# Mutating a nanobody against a BrnT family toxin

The target is a BrnT family toxin from Alphaproteobacteria.

Target sequence: MDFEWDETKRLKNIKKHALDFIDAVVLFSNPHLTGLAKTIDAEERQLATGMIEDVCVNAVFTMRGSTIRIISMRRARDAEKQRYQKIFSS

Starting nanobody, numbered sequentially along the chain: QVQLQESGGGLVQAGGSLRLSCAASGTTLPIQLAGWYRQAPGKERELVAGILLNGLAMYADSVKSRFTISRDNAKNTVYLQMNSLKPEDTAVYYCAARLNLILRLEYWGQGTQVTVSS

The predicted pose of the binder on its target:
Amino acid sequence: MDFEWDETKRLKNIKKHALDFIDAVVLFSNPHLTGLAKTIDAEERQLATGMIEDVCVNAVFTMRGSTIRIISMRRARDAEKQRYQKIFSS
Amino acid sequence: QVQLQESGGGLVQAGGSLRLSCAASGTTLPIQLAGWYRQAPGKERELVAGILLNGLAMYADSVKSRFTISRDNAKNTVYLQMNSLKPEDTAVYYCAARLNLILRLEYWGQGTQVTVSS
């Protein structure tokens, strides 16, 4: 399993959210939830909710064969974090 | 104290190959997360590839399928195999590494020049 990204999107994501796509390998190496997101331009996007260190993060991604393409990353909102905690905490 | 040393750069013709190495010294801690970055004159530094301790790898679109990142944990060394090189790959290549993912301390090498002639 490999990851890929658009470097322009990576730089924008750092500026907007202070999260770097290189850390996606950490998110996907830890316990994480996946779900469907919007389909945009006939490309199905998925959401992953997981941990990068002590920060709960949502990543938007799509699958290109067996490769995970990272589109964006942001801190999880309270409801998303609570959903994650109910499944993986305790 | 902790030092990252890049090696393997040089001049190569288009279509050729180079293998970059990044060795960590001054520590007994393994590299938890490493990245190869590059910067060409007049351009922003860009992330080329990254690798986690467990071997999961990431690649920028511009190098996917041509470059392979790998690691040798016994040597605390990270490699970048660069195949099918293009003049657009000409840049100074930098290794960056984190030895502790909780502490946001990133160590950087001095850089190694890669020049691809047509």

Structures and outcomes alike come from computational prediction, with no assay behind any of them.

## CDR2 and the neighboring loops

Round 1 tries N54→R in the binder's CDR2, and the predicted effect is neutral. N54 forms a hydrogen bond with target S29, whereas arginine finds no lasting partner, and binder M58 also loses contact with target F21. That hydrogen bond therefore looks dispensable. The starting design remains the current lead.

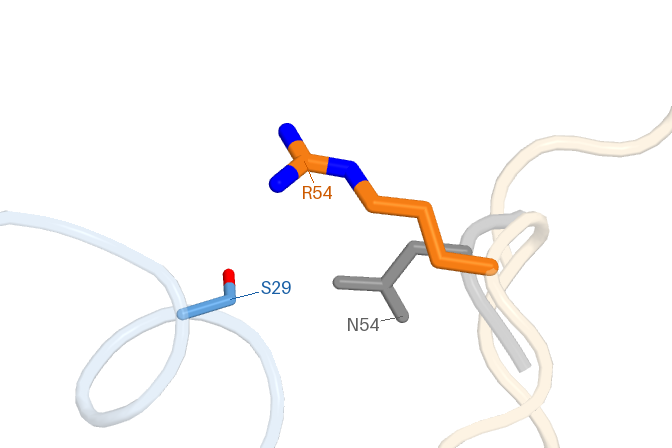
N54→R beside target S29, with the old side chain in gray, the new one in orange and target residues in blue. Each close-up shows one of several predicted models, with close polar atoms joined by dashes; the text follows the consensus of the predictions, so the two can differ.

Round 2 combines G50→H + R98→Y, which the calculation strongly disfavors. In the current lead, G50 of CDR2 just grazes target I22, and R98 of CDR3 forms a salt bridge with target D23. The mutant cannot be placed reliably on the toxin. Crowding at position 50 and loss of the charge pair are both plausible causes, and this round cannot separate them.

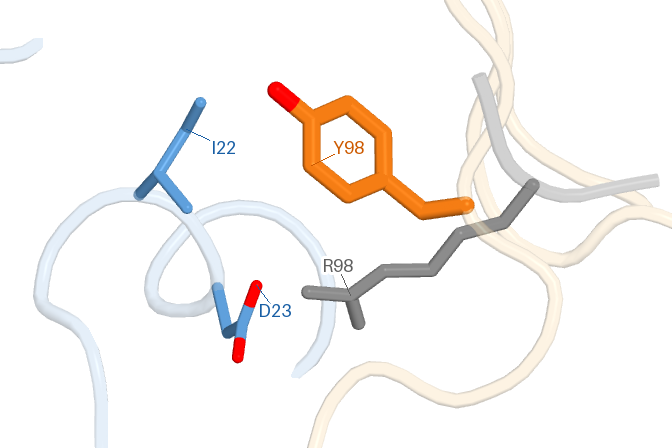
R98→Y, shown with target I22 and D23.

In round 3, Y59→F in CDR2 leaves the prediction essentially unchanged. Y59 makes backbone-to-backbone hydrogen bonds with target F3 and W5, and phenylalanine retains the one to F3. These bonds do not use the tyrosine hydroxyl, which may be why its removal is tolerated. Y59 stays.

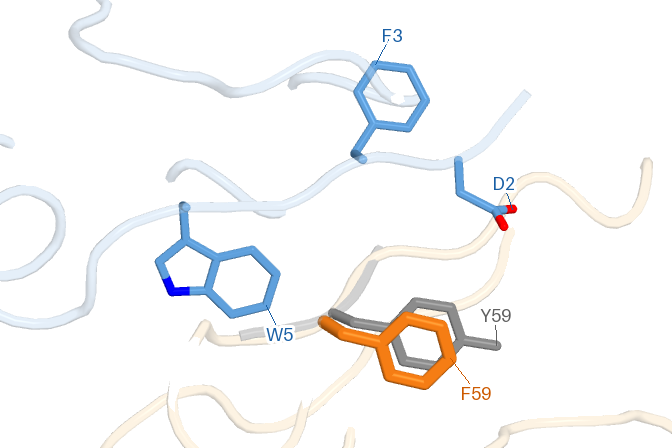
Y59→F alongside target D2, F3 and W5.

Round 4 brings Q32→F + L101→R, and the pair is computed to be favorable. In CDR1, Q32 has no consistent partner, while the new ring rests against target V26, a good nonpolar match. In CDR3, L101 lies against target E53, which arginine only brushes despite its opposite charge. Binder K64 also gains a hydrogen bond to target T67. The V26 contact is a tempting explanation, but neither mutation is tested alone here. Both go into the current lead.

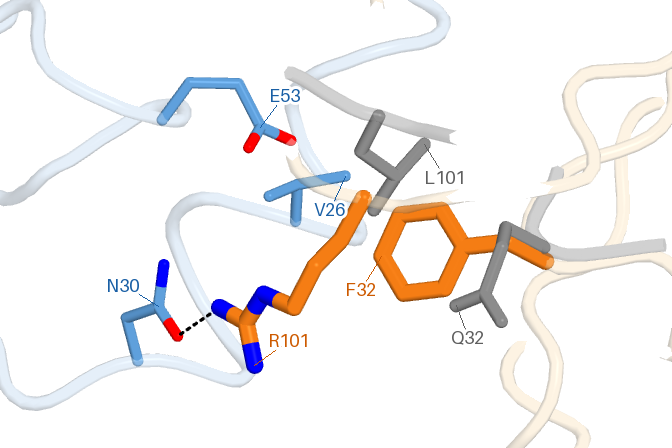
Q32→F + L101→R with target V26, N30 and E53.

## Around target I22, V25 and V26

Round 5, L52→Y in CDR2, has a strongly negative predicted effect. Leucine sits against V25 and V26 on a target helix, and with tyrosine no dependable binding arrangement emerges. A longer, rigid ring with a polar tip probably fits poorly against these two valines.

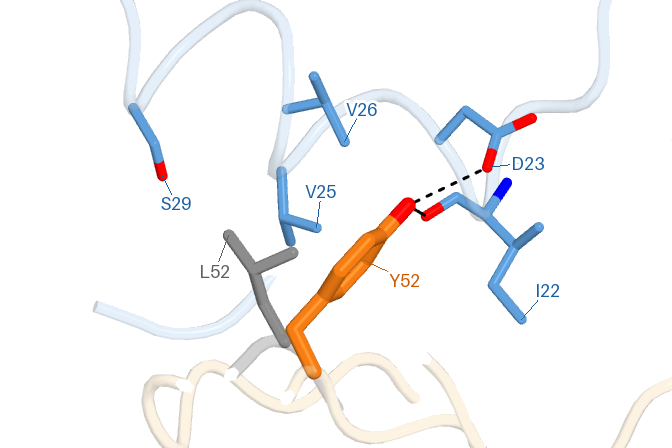
L52→Y near target I22, D23, V25, V26 and S29.

Round 6 tests G50→K, which is heavily disfavored by the calculation. The glycine's glancing contact with target I22 gives way to an uncertain complex. Lysine would put both length and charge beside a hydrophobic residue, and either could be costly.

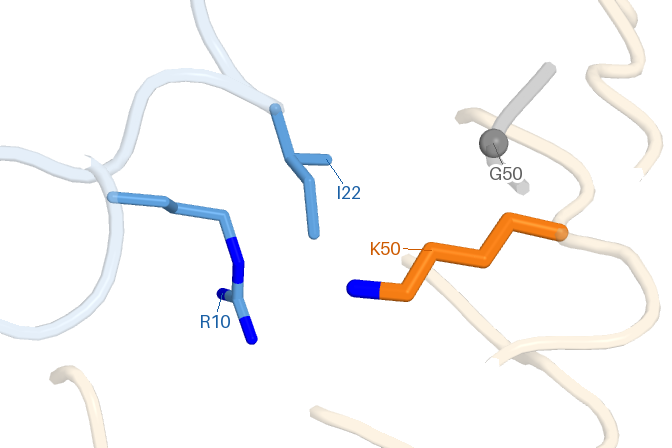
G50→K with target R10 and I22.

Round 7 tries G50→Y, and it too is computed to be very unfavorable. There is no trustworthy model from which to read new contacts. Histidine, lysine and tyrosine differ in chemistry but all dwarf glycine, so lack of room near target I22 is the simplest inference, although histidine appears only in a pair. A residue that contributes little contact may still need to be small.

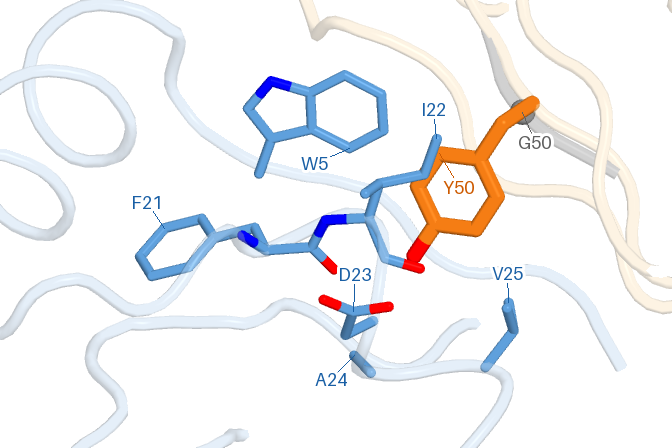
G50→Y overlaid on the earlier design's pose, with target W5 and F21 through V25.

For round 8, L52→Y + A57→W, the predicted effect is sharply negative. In the current lead, L52 covers target V25 and V26, while A57 of CDR2 bonds to the backbone of target F3. The double mutant has no convincing placement. Since L52→Y does similar damage alone, this says little about tryptophan at position 57.

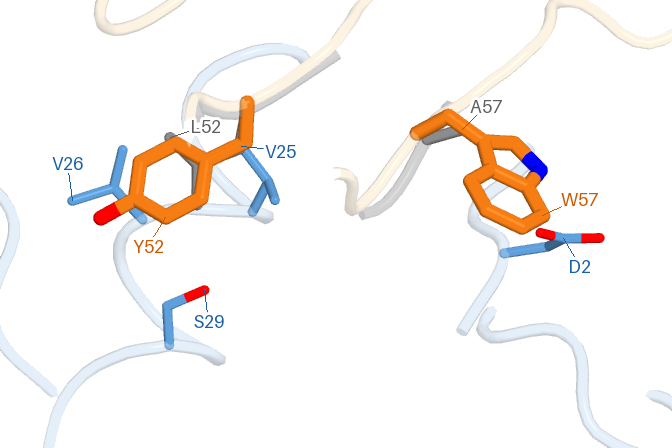
L52→Y + A57→W with target D2, V25, V26 and S29.

Round 9 moves to CDR1 with A34→Y, and the calculation strongly disfavors it. Alanine only skims target I22, and the tyrosine variant leaves the binding geometry unresolved. So slight a contact does not explain the result, though a large ring might disturb the nanobody's own packing.

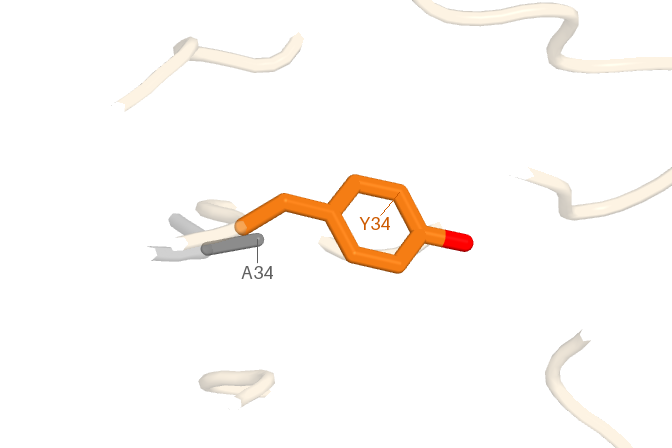
A34→Y, with no target residue near enough to draw.

M58→V, in round 10, is computed to be highly unfavorable. This CDR2 methionine reaches across a hydrophobic patch formed by target F3, W5, F21, I22 and V25, while valine yields no reliable complex. Valine is shorter and branches right next to the backbone, so either reach or shape could be responsible.

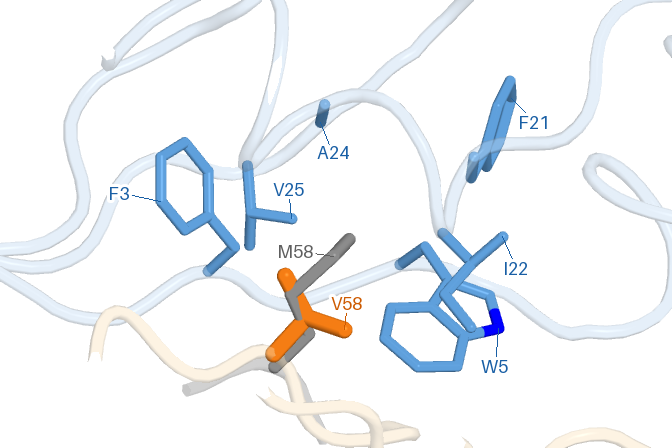
M58→V among target F3, W5, F21, I22, A24 and V25.

Round 11 makes L33→W in CDR1, with a large negative predicted effect. Leucine leans on target I22, but the tryptophan version cannot be positioned with any certainty. Both side chains are hydrophobic, which points to excess bulk as the likely problem.

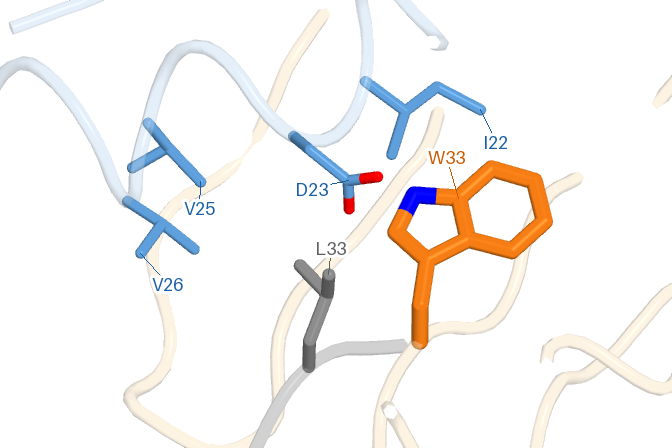
L33→W beside target I22, D23, V25 and V26.

## The target's N-terminal strand and the region near E53

Round 12, A57→N, comes out about level with the current lead. The backbone hydrogen bond to target F3 survives, as suits an interaction that needs no particular side chain. Elsewhere, binder L56 meets target S29, and binder R98 and R104 gain salt bridges to target E53 and D23, respectively. Binder D61 is no longer near the like-charged target D6, but binder Y59 loses its backbone bond to target W5. The reshuffling brings no clear computed benefit, so A57 is retained.

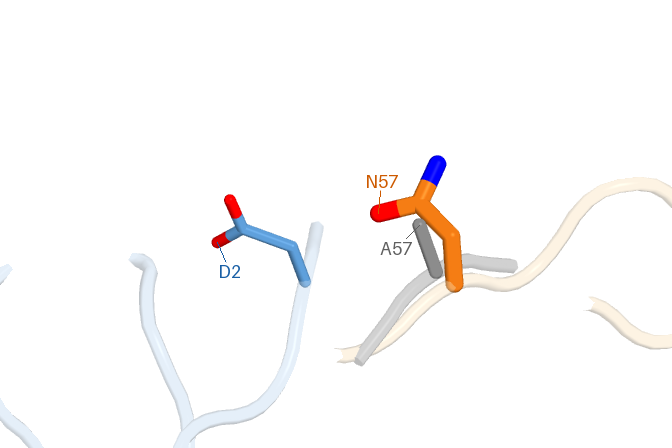
A57→N next to target D2.

Round 13 pairs G35→V + M58→E and is strongly disfavored by the calculation. G35 in CDR1 lies at the fringe of target I22, M58 covers the hydrophobic patch, and no credible complex remains once both change. Burying a carboxylate there would probably be expensive, but the added valine could also cause crowding, so neither takes the blame alone.

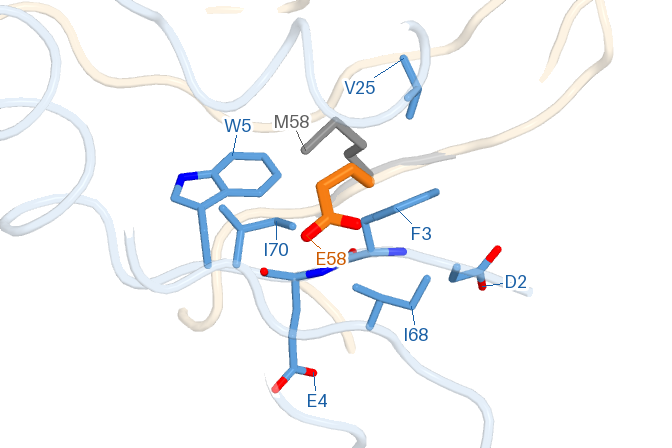
M58→E superimposed on the earlier design's pose, with target D2 through W5, V25, I68 and I70.

In round 14, R101→G has a positive predicted effect. The CDR3 arginine makes only marginal contact with target E53, glycine has no stable contact at all, and binder K64 loses its hydrogen bond to target T67. These contacts do not account for the gain. Perhaps glycine lets the loop relax. G101 joins F32 in the current lead.

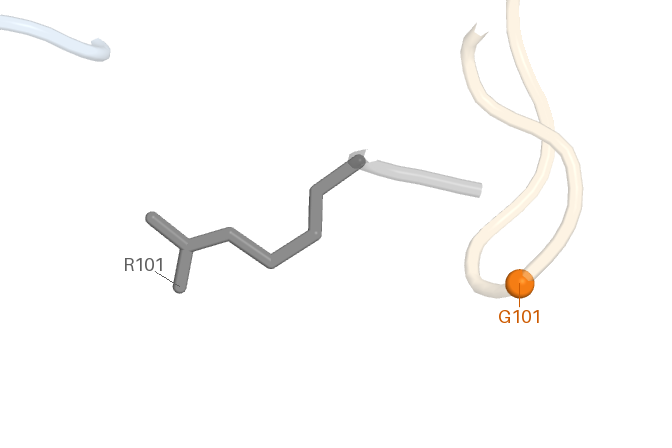
R101→G with the old binder laid onto the new pose and no target residue close enough to show.

Round 15 tries L56→F + M58→F, a combination computed to be very unfavorable. L56 of CDR2 touches target F3 and V25, both of which binder M58 also contacts. With two phenylalanines, the nanobody's placement becomes unreliable. The rings may compete for space, although their separate effects are unknown.

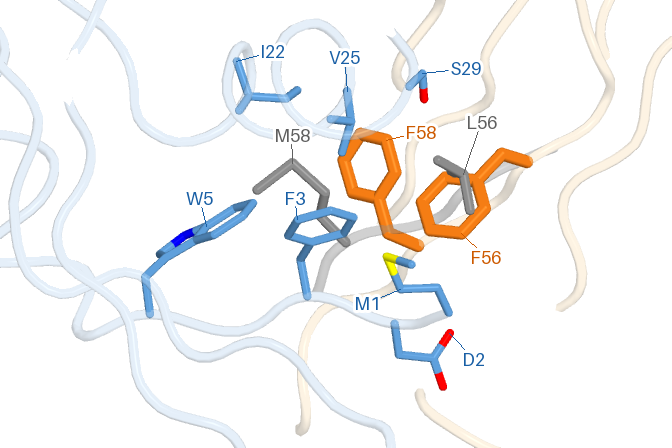
L56→F + M58→F with target residues including F3, W5, I22, V25 and S29.

Round 16 is M58→A, and the calculation favors it. Alanine still contacts F3 and W5 on the target strand but gives up F21, I22 and V25, while binder K64 regains its hydrogen bond to target T67. Lost reach now looks like a poor explanation for the valine result. More plausibly, the site prefers an unbranched, nonpolar side chain, and a small one lets the two backbones pair comfortably. That also fits the glutamate and phenylalanine variants, though each carries a second mutation. A58 enters the current lead.

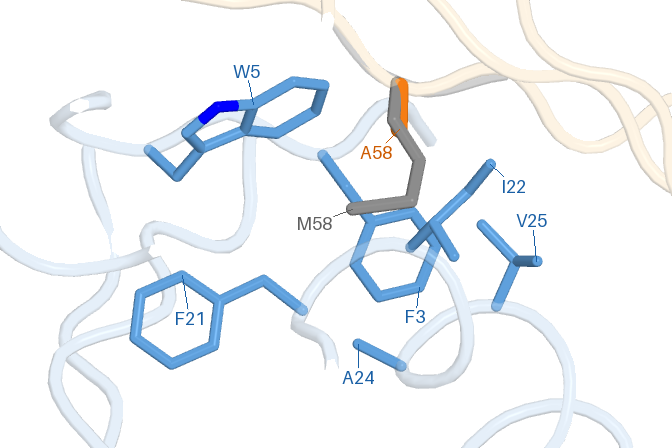
M58→A among target F3, W5, F21, I22, A24 and V25.

Round 17 tests F32→R, and the predicted effect is strongly negative. The CDR1 residue trades its nonpolar contact with target V26 for a salt bridge to target E53, while binder E46 ends up near the like-charged target E7. The new charge pair apparently cannot offset those changes, which supports a useful role for the phenylalanine. F32 stays.

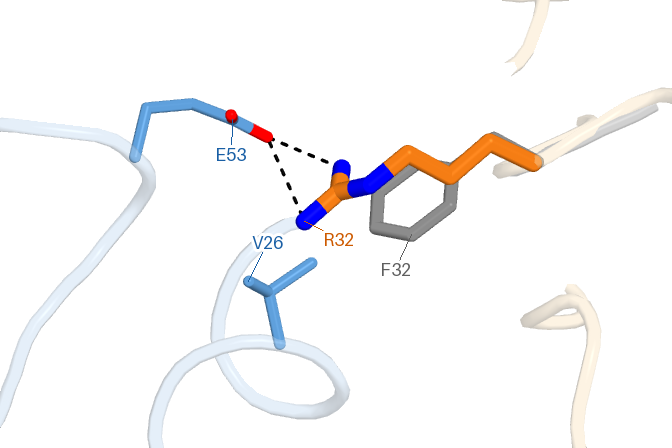
F32→R with target V26 and E53.

## What this target wants from a binder

The best design is the one from round 16. It carries Q32→F + M58→A + L101→G relative to the start, is strongly favored over it by the calculation, and has a confidently predicted interface.

Final sequence: QVQLQESGGGLVQAGGSLRLSCAASGTTLPIFLAGWYRQAPGKERELVAGILLNGLAAYADSVKSRFTISRDNAKNTVYLQMNSLKPEDTAVYYCAARLNGILRLEYWGQGTQVTVSS

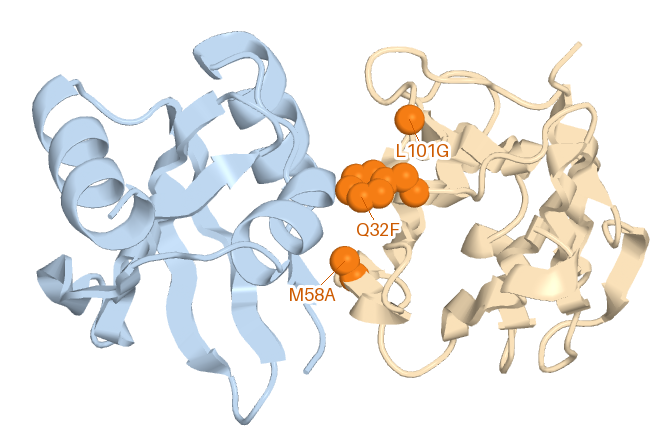
The whole final complex, with the target in pale blue, the binder in pale orange and the side chains that differ from the start as orange spheres.

The predictions favor a binder that pairs with the target's N-terminal strand and covers the nearby helix with nonpolar side chains. Binder A57, Y59 and D61 supply the backbone hydrogen bonds to target F3 and W5, with alanine the preferred residue tested at position 58. On the helix, binder L33 and L47 meet target I22, binder L52 and L56 meet target V25, and binder F32 joins L52 on target V26.

Around this core, binder D61, K64 and R98 form modelled salt bridges with target R69, E4 and D23, respectively, though none is tested in isolation. Binder positions 54, 57 and 59 each tolerate a substitution, and position 101 does best as glycine.

The predictions argue against bulky residues at binder positions 34 and 50, large aromatics in place of L33 or L52, valine at 58 and arginine at 32. Charge or a ring at 58 is also suspect. Overall, they favor well-fitting nonpolar contacts over extra size or extra salt bridges.